# Replacements in a minibinder against Cas4

The target is the bacterial CRISPR-associated exonuclease Cas4.

Target sequence: MAEFMTMNHIPLDQYDLIDIPDLPHDPPFMLRVTDLKQYLYCPRILYYQTLLPKVRPTTFKMEEGQRQHERIIKNEQRRTLRLYGLPNGERFFNVPLYAPALHLSGEVDMVIQTETELIPVDYKNSKRVNPNHRLQLMAYGYMLAHADPKSDLTVKRGFIYLIPTRKAVEVKFTPSLQKRLENTIQLMYNMVQKQQMPPPTNQIAKCVDCEFRRFCNDVL

Starting minibinder: DEEEEEKERKFYREILEKLKKEYEDIEELYKENKDSENAEYLKELVEHYKKLIDFLERLFERRFR

The two are predicted to dock like this:
């Protein structure tokens, strides 16, 4: 029961989100799925990253993308599609996507194309799927569906591949999950545009190694 | 509506141009290093870029025809 109350610390309903302002017609910047991931991990990380001058090289993000690409190719070449319950399909790796309605871009680890579906797959170094993983995967599904609207292929589900357990977990793309994504994206844009510092993550133990720790005086 | 479509078209056009350049660079690197210990990795990378570019080009054609 406690896990339902502590899943990355801030469920969407904590904000009383009934009256979230609409997304600006033409926001001055584009968010990425990695920004969503960071927001869900700790909203203040995204806040500082978007509002403070960028003074460090971007080598970490470039190296991380390269390392994930290598891991995806090597690991997936050794897997059968039966892990996903699929008899056949073609795999595409590191697929860039854009969703104009959310002003959101991203790069999904893998897309499986079958005769009837396009299926996003996201690799996680985690033993379990949590709600933040589902929300990130919904973002990839949303973008993928908008990228191919005229195709006979549907985007109705995705998989989280759990690296430590070597297990693929299906996530169905429900209307409620999509609405939660849309609300979260709107909150992220509102936070950045209004320059309102959000509350920090409840997992304060991880703040020891946070590069923005010196800006969070209320965490101790 | 047309403004959103143009942004999406620009996104995919810029991505495809970047990927094609990277593909050309990686393909050249593979050709120069066919005898190295990294040759198999480079070959897989060339194949990855080729498949990804083909996939995105088909999406672009269907989306923006």
């Amino acid at each position: 029961m406690a896990e339902f109350m502590t899943m990355n610390h801030i469920p969407l309903d904590q904000y009383d989100l009934i009256d979230i302002p609409d997304l600006p017609h033409d926001p001055p910047f584009m968010l990425r799925v990695t920004d969503l991931k960071q927001y869900l991990y700790c909203p203040r990380i995204l806040y500082y990253q978007t509002l403070l001058p960028k003074v460090r090289p971007t080598t970490f993000k470039m190296e991380e993308g390269q390392r994930q690409h290598e891991r995806i190719i090597k690991n997936e070449q050794r897997r059968t599609l039966r892990l996903y319950g699929l008899p056949n399909g073609e795999r595409f790796f590191n697929v860039p996507l854009y969703a104009p309605a959310l002003h959101l871009s991203g790069e999904v680890d893998m897309v499986i194309q079958t005769e009837t579906e396009l299926i996003p797959v996201d690799y996680k170094n985690s033993k379990r799927v949590n709600p933040n993983h589902r929300l990130q995967l919904m973002a990839y599904g949303y973008m993928l569906a908008h990228a191919d609207p005229k195709s006979d292929l549907t985007v109705k589900r995705g998989f989280i591949y759990l690296i430590p357990t070597r297990k693929a977990v299906e996530v169905k793309f429900t209307p409620s999950l999509q609405k939660r994504l849309e609300n979260t994206i709107q909150l992220m844009y509102n936070m950045v545009q209004k320059q309102q510092m959000p509350p920090p993550t409840n997992q304060i133990a991880k703040c020891v190694d946070c590069e923005f720790r010196r800006f969070c005086n209320d965490v101790l | 509506d047309e403004e959103e479509e143009e942004k999406e078209r620009k996104f995919y056009r810029e991505i495809l141009e970047k990927l094609k350049k990277e593909y050309e660079d990686i393909e050249e690197l593979y050709k120069e290093n066919k005898d190295s210990e990294n040759a198999e990795y480079l070959k897989e990378l060339v194949e990855h870029y080729k498949k990804l570019i083909d996939f995105l080009e088909r999406l672009f054609e269907r989306r923006f025809r």

Every structure and binding outcome here is computed, and none is measured.

## 1. p.Phe11Val and p.Ile15Met

With p.Phe11Val and p.Ile15Met in the binder's first helix, predicted affinity rises sharply over the starting design. Phe11 lies against the target's Pro96, Leu97, Tyr98 and Ser105, whereas the smaller Val11 meets Met30 and Tyr98. One turn along, Ile15 touches only Pro96, but Met15 also reaches Leu97 and Tyr98.

The longer methionine may take over surface that the ring vacates, though neither replacement can be credited alone. This mutant becomes the working design.

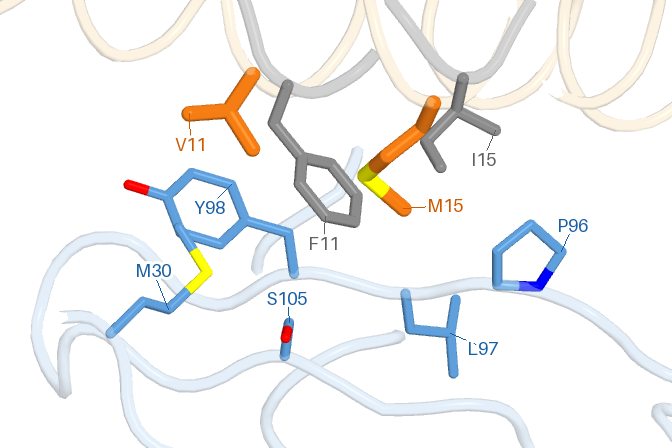
p.Phe11Val and p.Ile15Met near target Met30, Pro96, Leu97 and Tyr98, with old side chains gray, new ones orange and target residues blue. Here and below, any dashes link polar atoms that lie close in one sampled model; the discussion ignores those that don't recur across predictions.

## 2. p.Val11Ala and p.Phe55Tyr

Combining p.Val11Ala and p.Phe55Tyr gives what is expected to be a much weaker binder. No reliable bound arrangement emerges, so there are no new contacts to read. Alanine may be too short to cover the target's Met30 and Tyr98, while tyrosine adds a hydroxyl where the second helix meets the nonpolar Phe92 and Leu118. Both are dropped.

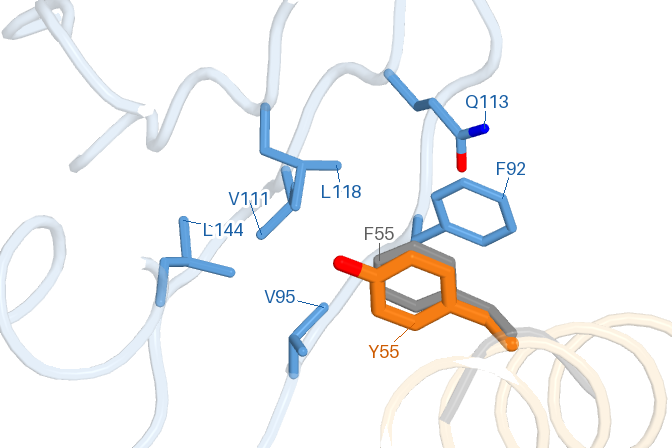
p.Phe55Tyr, laid onto the earlier design's pose, near target Phe92, Val95 and Leu118.

## 3. p.Glu8Ala

The p.Glu8Ala mutant outperforms the working design in silico. Both side chains rest on the target's Pro100, so the contacts do not explain the gain. Alanine favors helices and avoids placing a charge against a proline ring, either of which could help. Ala8 is carried forward.

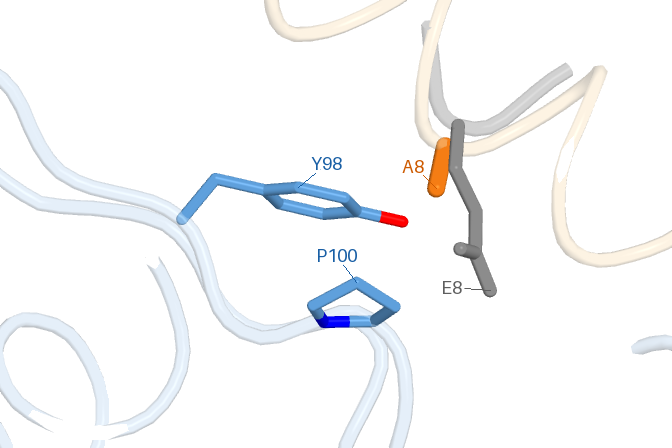
p.Glu8Ala beside target Tyr98 and Pro100.

## 4. p.Lys7Glu and p.Met15Gln

Predicted affinity falls steeply with p.Lys7Glu and p.Met15Gln. In the first helix, Lys7 forms a salt bridge with the target's Asp26; Glu7 loses it and only grazes Tyr98 and His103. Gln15 keeps Pro96 and hydrogen-bonds to the Leu97 backbone, but gives up methionine's packing on Leu97 and Tyr98.

The charge reversal, the lost nonpolar cover or both could be responsible. Lys7 and Met15 stay.

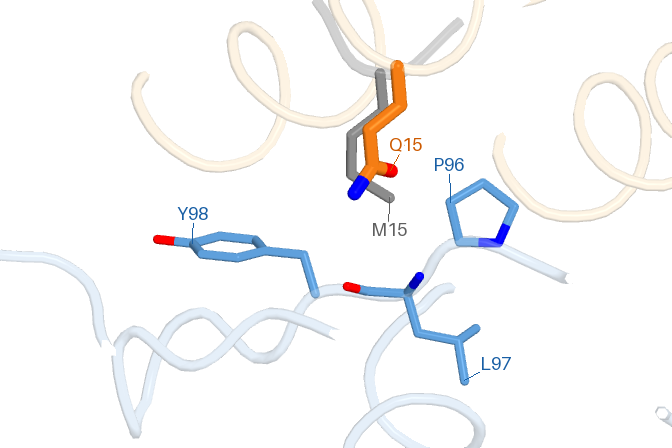
p.Met15Gln against target Pro96, Leu97 and Tyr98.

## 5. p.Tyr12Met

On its own, p.Tyr12Met underperforms in silico. The binder's Tyr12 packs against the target's Tyr98 and Pro100 and hydrogen-bonds to the Tyr98 backbone. Methionine retains only the Tyr98 packing, which suggests that a flexible nonpolar chain cannot do everything a ring and hydroxyl do here. The working design keeps Tyr12.

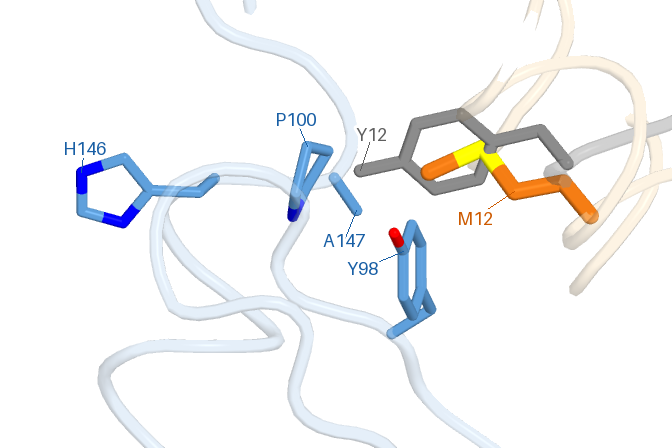
p.Tyr12Met near target Tyr98 and Pro100.

## 6. p.Leu52Met

The second-helix replacement p.Leu52Met is expected to make a weaker binder. Leu52 sits on Val95 and Pro96 of a target strand, while Met52 touches only Val95, which the binder's Leu56 now also reaches. Both side chains are hydrophobic, so leucine's branched shape probably fits this surface better. Methionine is not adopted.

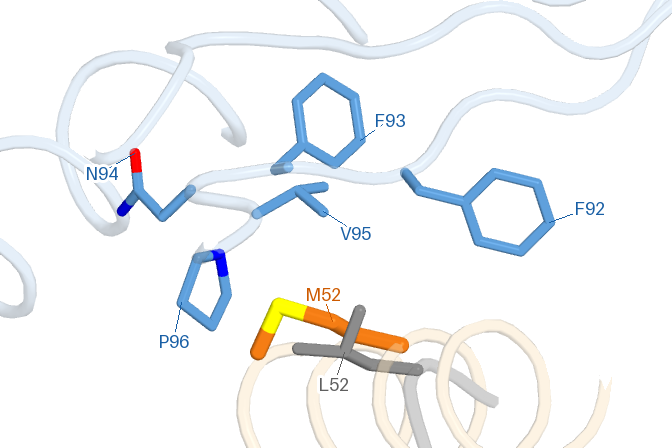
p.Leu52Met along the target stretch from Phe92 to Pro96.

## 7. p.Val11Lys and p.Met15Val

Together, p.Val11Lys and p.Met15Val underperform by a wide margin in silico. The mutant has no trustworthy pose, so any explanation rests on the old contacts. Lysine brings a charge to the position facing the target's Met30 and Tyr98, and valine may lack the reach to span Pro96 through Tyr98. Neither is kept.

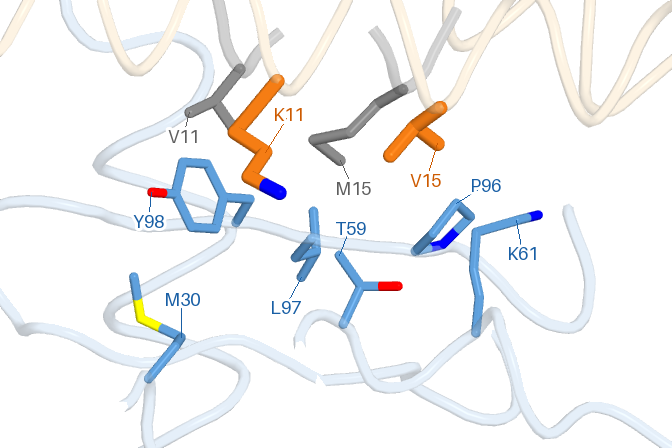
p.Val11Lys and p.Met15Val with target Met30, Pro96, Leu97 and Tyr98.

## 8. p.Tyr12Asn

With p.Tyr12Asn, predicted affinity falls a long way. Asparagine only brushes the target's Tyr98, losing both the backbone hydrogen bond and the Pro100 packing. The binder's Met15 also lets go of Tyr98, although Ala8 gains it.

The drop exceeds that with methionine, which suggests that bulk matters at position 12 and a short polar group cannot stand in for it. Tyr12 remains.

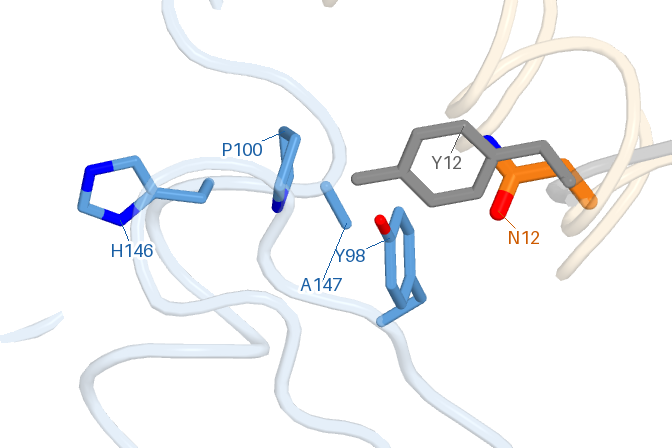
p.Tyr12Asn near target Tyr98 and Pro100.

## 9. p.Leu56Ile and p.Leu59Ile

A mutant carrying p.Leu56Ile and p.Leu59Ile in the second helix is expected to be a weaker binder. Ile56 keeps the target's Pro96, and Ile59 adds Asp148 to the existing Ala147 contact. Elsewhere, however, the binder's Val11 leaves Met30, Tyr12 leaves Pro100 and Phe60 leaves Ala147.

Isoleucine branches closer to the backbone than leucine, which may alter how the helices settle on the target. Both leucines are retained.

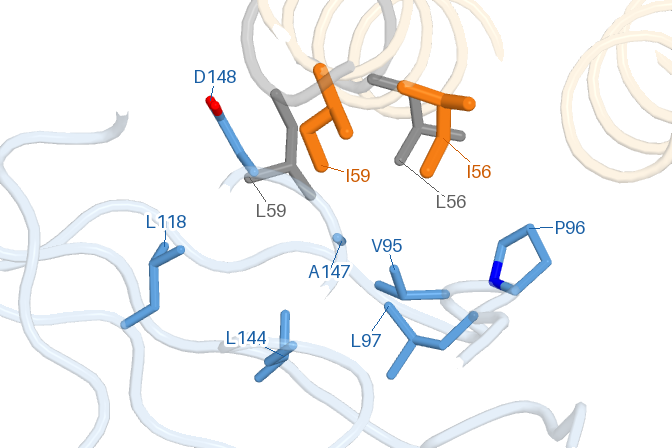
p.Leu56Ile and p.Leu59Ile near target Pro96, Ala147 and Asp148.

## 10. p.Ala8Leu and p.Met15Tyr

Pairing p.Ala8Leu with p.Met15Tyr makes predicted affinity fall heavily, and no dependable complex is obtained. Both replacements add bulk to the first helix, one facing the target's Pro100 and the other facing Pro96 through Tyr98. Crowding is plausible but cannot be pinned on either position. The working design is unchanged.

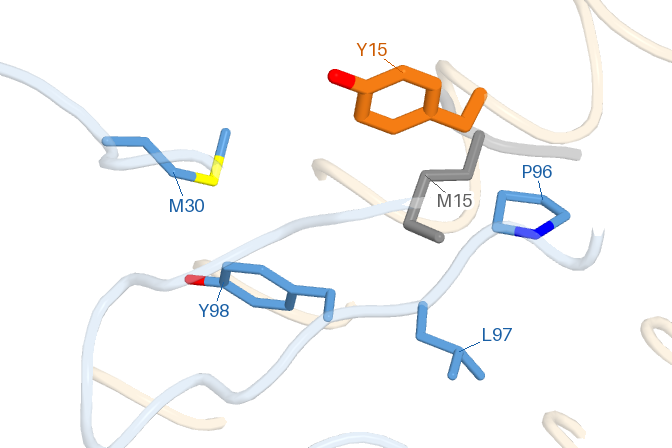
p.Met15Tyr, laid onto the earlier design's pose, near target Met30, Pro96, Leu97 and Tyr98.

## 11. p.Ala8Ser

Predicted affinity holds about level with p.Ala8Ser. Serine rests on the target's Pro100 just as alanine does, though the binder's Val11 loses Met30. Position 8 seems to accept a small side chain with or without a hydroxyl. With no clear gain, Ala8 stays.

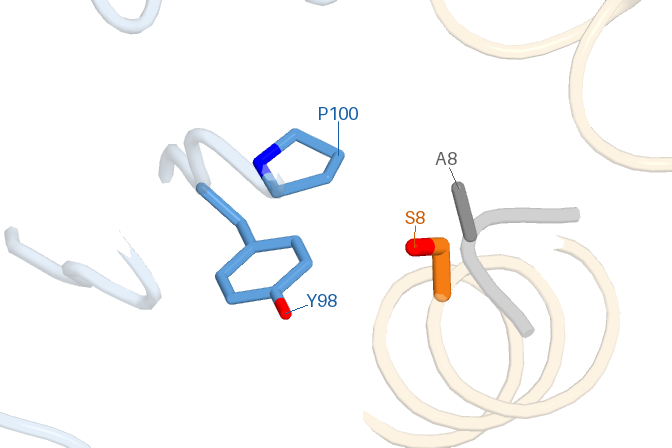
p.Ala8Ser beside target Tyr98 and Pro100.

## 12. p.Leu59Val

Introducing p.Leu59Val yields what is expected to be a far weaker binder. Val59 still touches the target's Ala147 and picks up Asp148. But the binder's Phe60 loses Ala147, Tyr12 loses Pro100, and Arg63 trades its hydrogen bond to the Ala147 backbone for packing on Pro149.

As with isoleucine, a side chain branched near the backbone may seat this end of the helix differently. Valine is discarded.

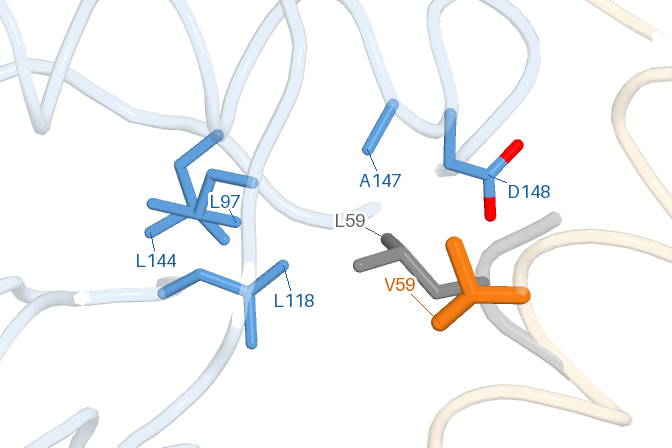
p.Leu59Val near target Leu118, Leu144, Ala147 and Asp148.

## 13. p.Arg58Ser and p.Leu59Phe

In silico, p.Arg58Ser with p.Leu59Phe underperforms severely. The binder's Arg58 only skims the target's Phe92 and Gln113, and Ser58 makes no lasting contact. Phe59 extends beyond Ala147 to Leu118, Leu144 and Asp148, while Tyr12 again loses Pro100.

Wider contact at one position does not ensure a better overall fit. The ring may displace the helix, but losing Arg58 could also contribute. Neither replacement goes forward.

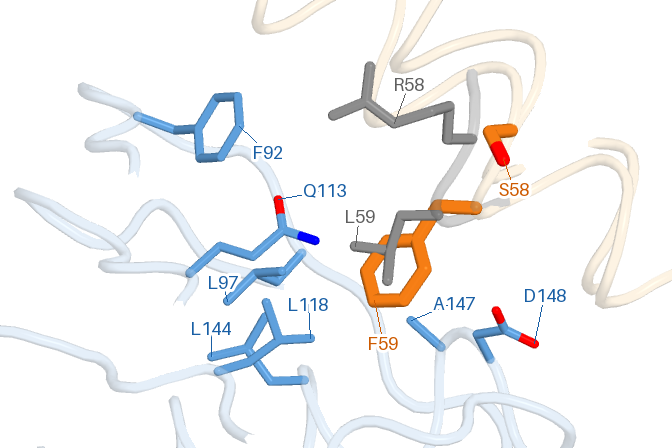
p.Arg58Ser and p.Leu59Phe near target Phe92, Gln113, Leu118, Leu144, Ala147 and Asp148.

## 14. p.Phe55Tyr

Taken alone, p.Phe55Tyr causes a large fall in predicted affinity. Phe55 nestles against the target's Phe92, Val95 and Leu118, whereas Tyr55 holds only Phe92. The binder shifts, with Tyr12 leaving Pro100, Phe60 leaving Ala147 and Arg62 leaving Lys150.

This nonpolar patch probably offers the hydroxyl neither room nor a partner. That could be enough to account for mutant 2, leaving the effect of Ala11 unknown. Phe55 is kept.

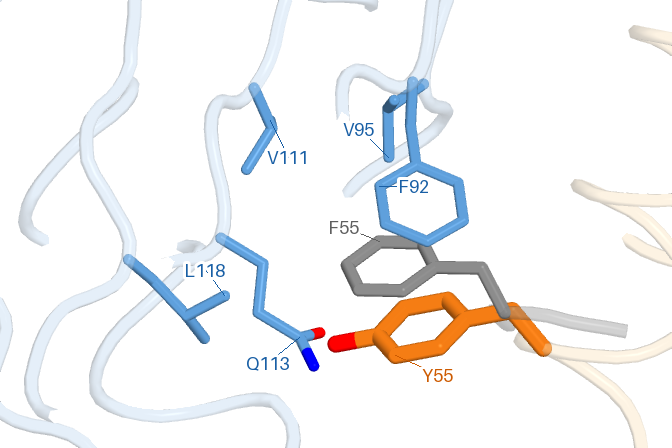
p.Phe55Tyr against target Phe92, Val95 and Leu118.

## 15. p.Lys7Arg and p.Met15Leu

The combination of p.Lys7Arg and p.Met15Leu is expected to be a stronger binder. Arg7 preserves the salt bridge to the target's Asp26 and adds both a hydrogen bond and packing with His103. Leu15 covers Pro96 and Leu97 but gives up Tyr98, and the binder's Glu4 gains Pro100.

Arginine's broad, flat tip suits engaging an acid and a ring at once, although its effect cannot be separated from leucine's. Both enter the working design.

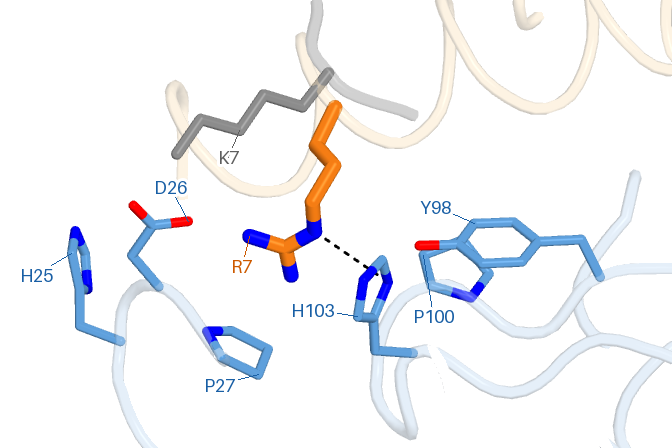
p.Lys7Arg with target Asp26 and His103.

## 16. p.Leu52Asn

Predicted affinity falls markedly when p.Leu52Asn is introduced. Asn52 exchanges leucine's packing on the target's Val95 for hydrogen bonds to the backbone of Phe93 and Asn94. The binder's Leu15 also loses Leu97, and Arg63 loses its bond to Ala147.

The new bonds probably do not repay the cost of stripping water from an amide and losing nonpolar contact. With the methionine result, this suggests that both hydrophobicity and shape matter here. Leu52 stays.

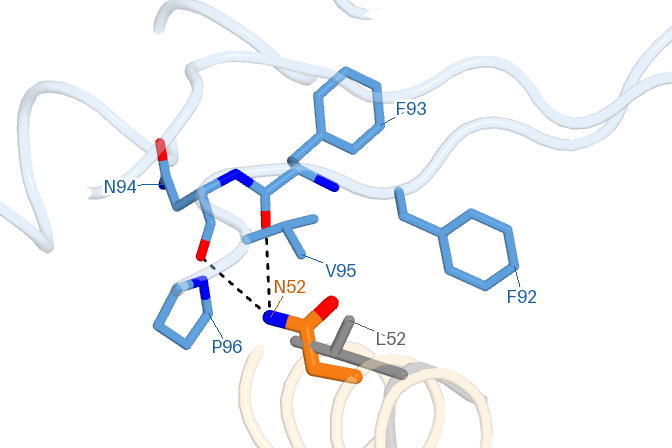
p.Leu52Asn beside target Phe93, Asn94 and Val95.

## 17. p.Tyr12Phe

The p.Tyr12Phe mutant underperforms the working design in silico. Phenylalanine keeps the packing on the target's Tyr98 and Pro100 but cannot hydrogen-bond to the Tyr98 backbone. A new bond from the binder's Arg62 to the Lys150 backbone does not make up the difference. Since only the hydroxyl is removed, its bond appears to matter in its own right. Tyr12 is retained.

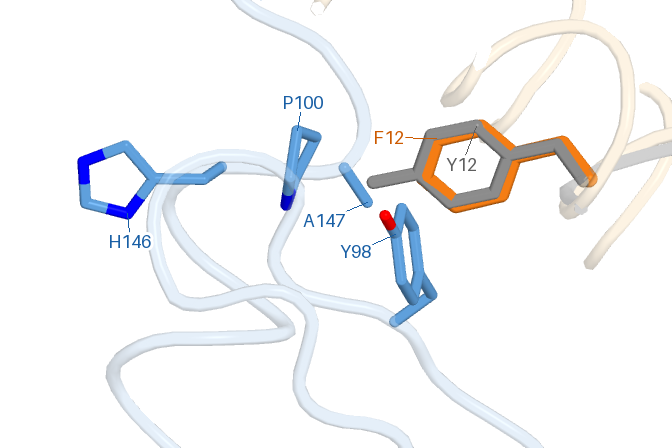
p.Tyr12Phe near target Tyr98 and Pro100.

## The final design and what Cas4 favors

The best design overall is mutant 15, which carries p.Lys7Arg, p.Glu8Ala, p.Phe11Val and p.Ile15Leu relative to the start. Its predicted affinity is far higher, and its interface is modelled with confidence.

Final sequence: DEEEEERARKVYRELLEKLKKEYEDIEELYKENKDSENAEYLKELVEHYKKLIDFLERLFERRFR

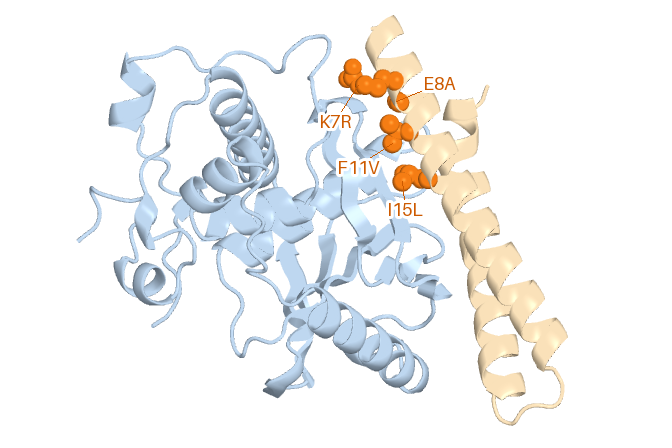
The whole final complex, with the target pale blue, the binder pale orange and side chains that differ from the start as orange spheres.

The predictions favor a binder whose two helices cover the target's nonpolar stretch from Phe92 to Pro100. On the first helix, they favor a small residue at position 8 against Pro100, and tyrosine at 12 for both its ring and its bond to the Tyr98 backbone. They also favor a positive charge at 7 facing Asp26, a compact valine at 11 on Met30 and Tyr98, and leucine or methionine at 15 over Pro96 and Leu97. Those last preferences rest on paired replacements and are less certain.

On the second helix, the predictions favor leucine at 52 on Val95, phenylalanine at 55 on Phe92 and Leu118, and leucine at 59 on Ala147. Leu56, on Pro96, is varied only in a pair. Around this core, the binder's Lys51 and Arg62 form salt bridges with the target's Glu90 and Asp148, while His48 and Arg63 bond to target backbone, though none of these is tested by replacement.

The predictions argue against a hydroxyl on the ring at 55, removing the hydroxyl at 12, shortening 59 to valine, and trading close nonpolar packing for new hydrogen bonds.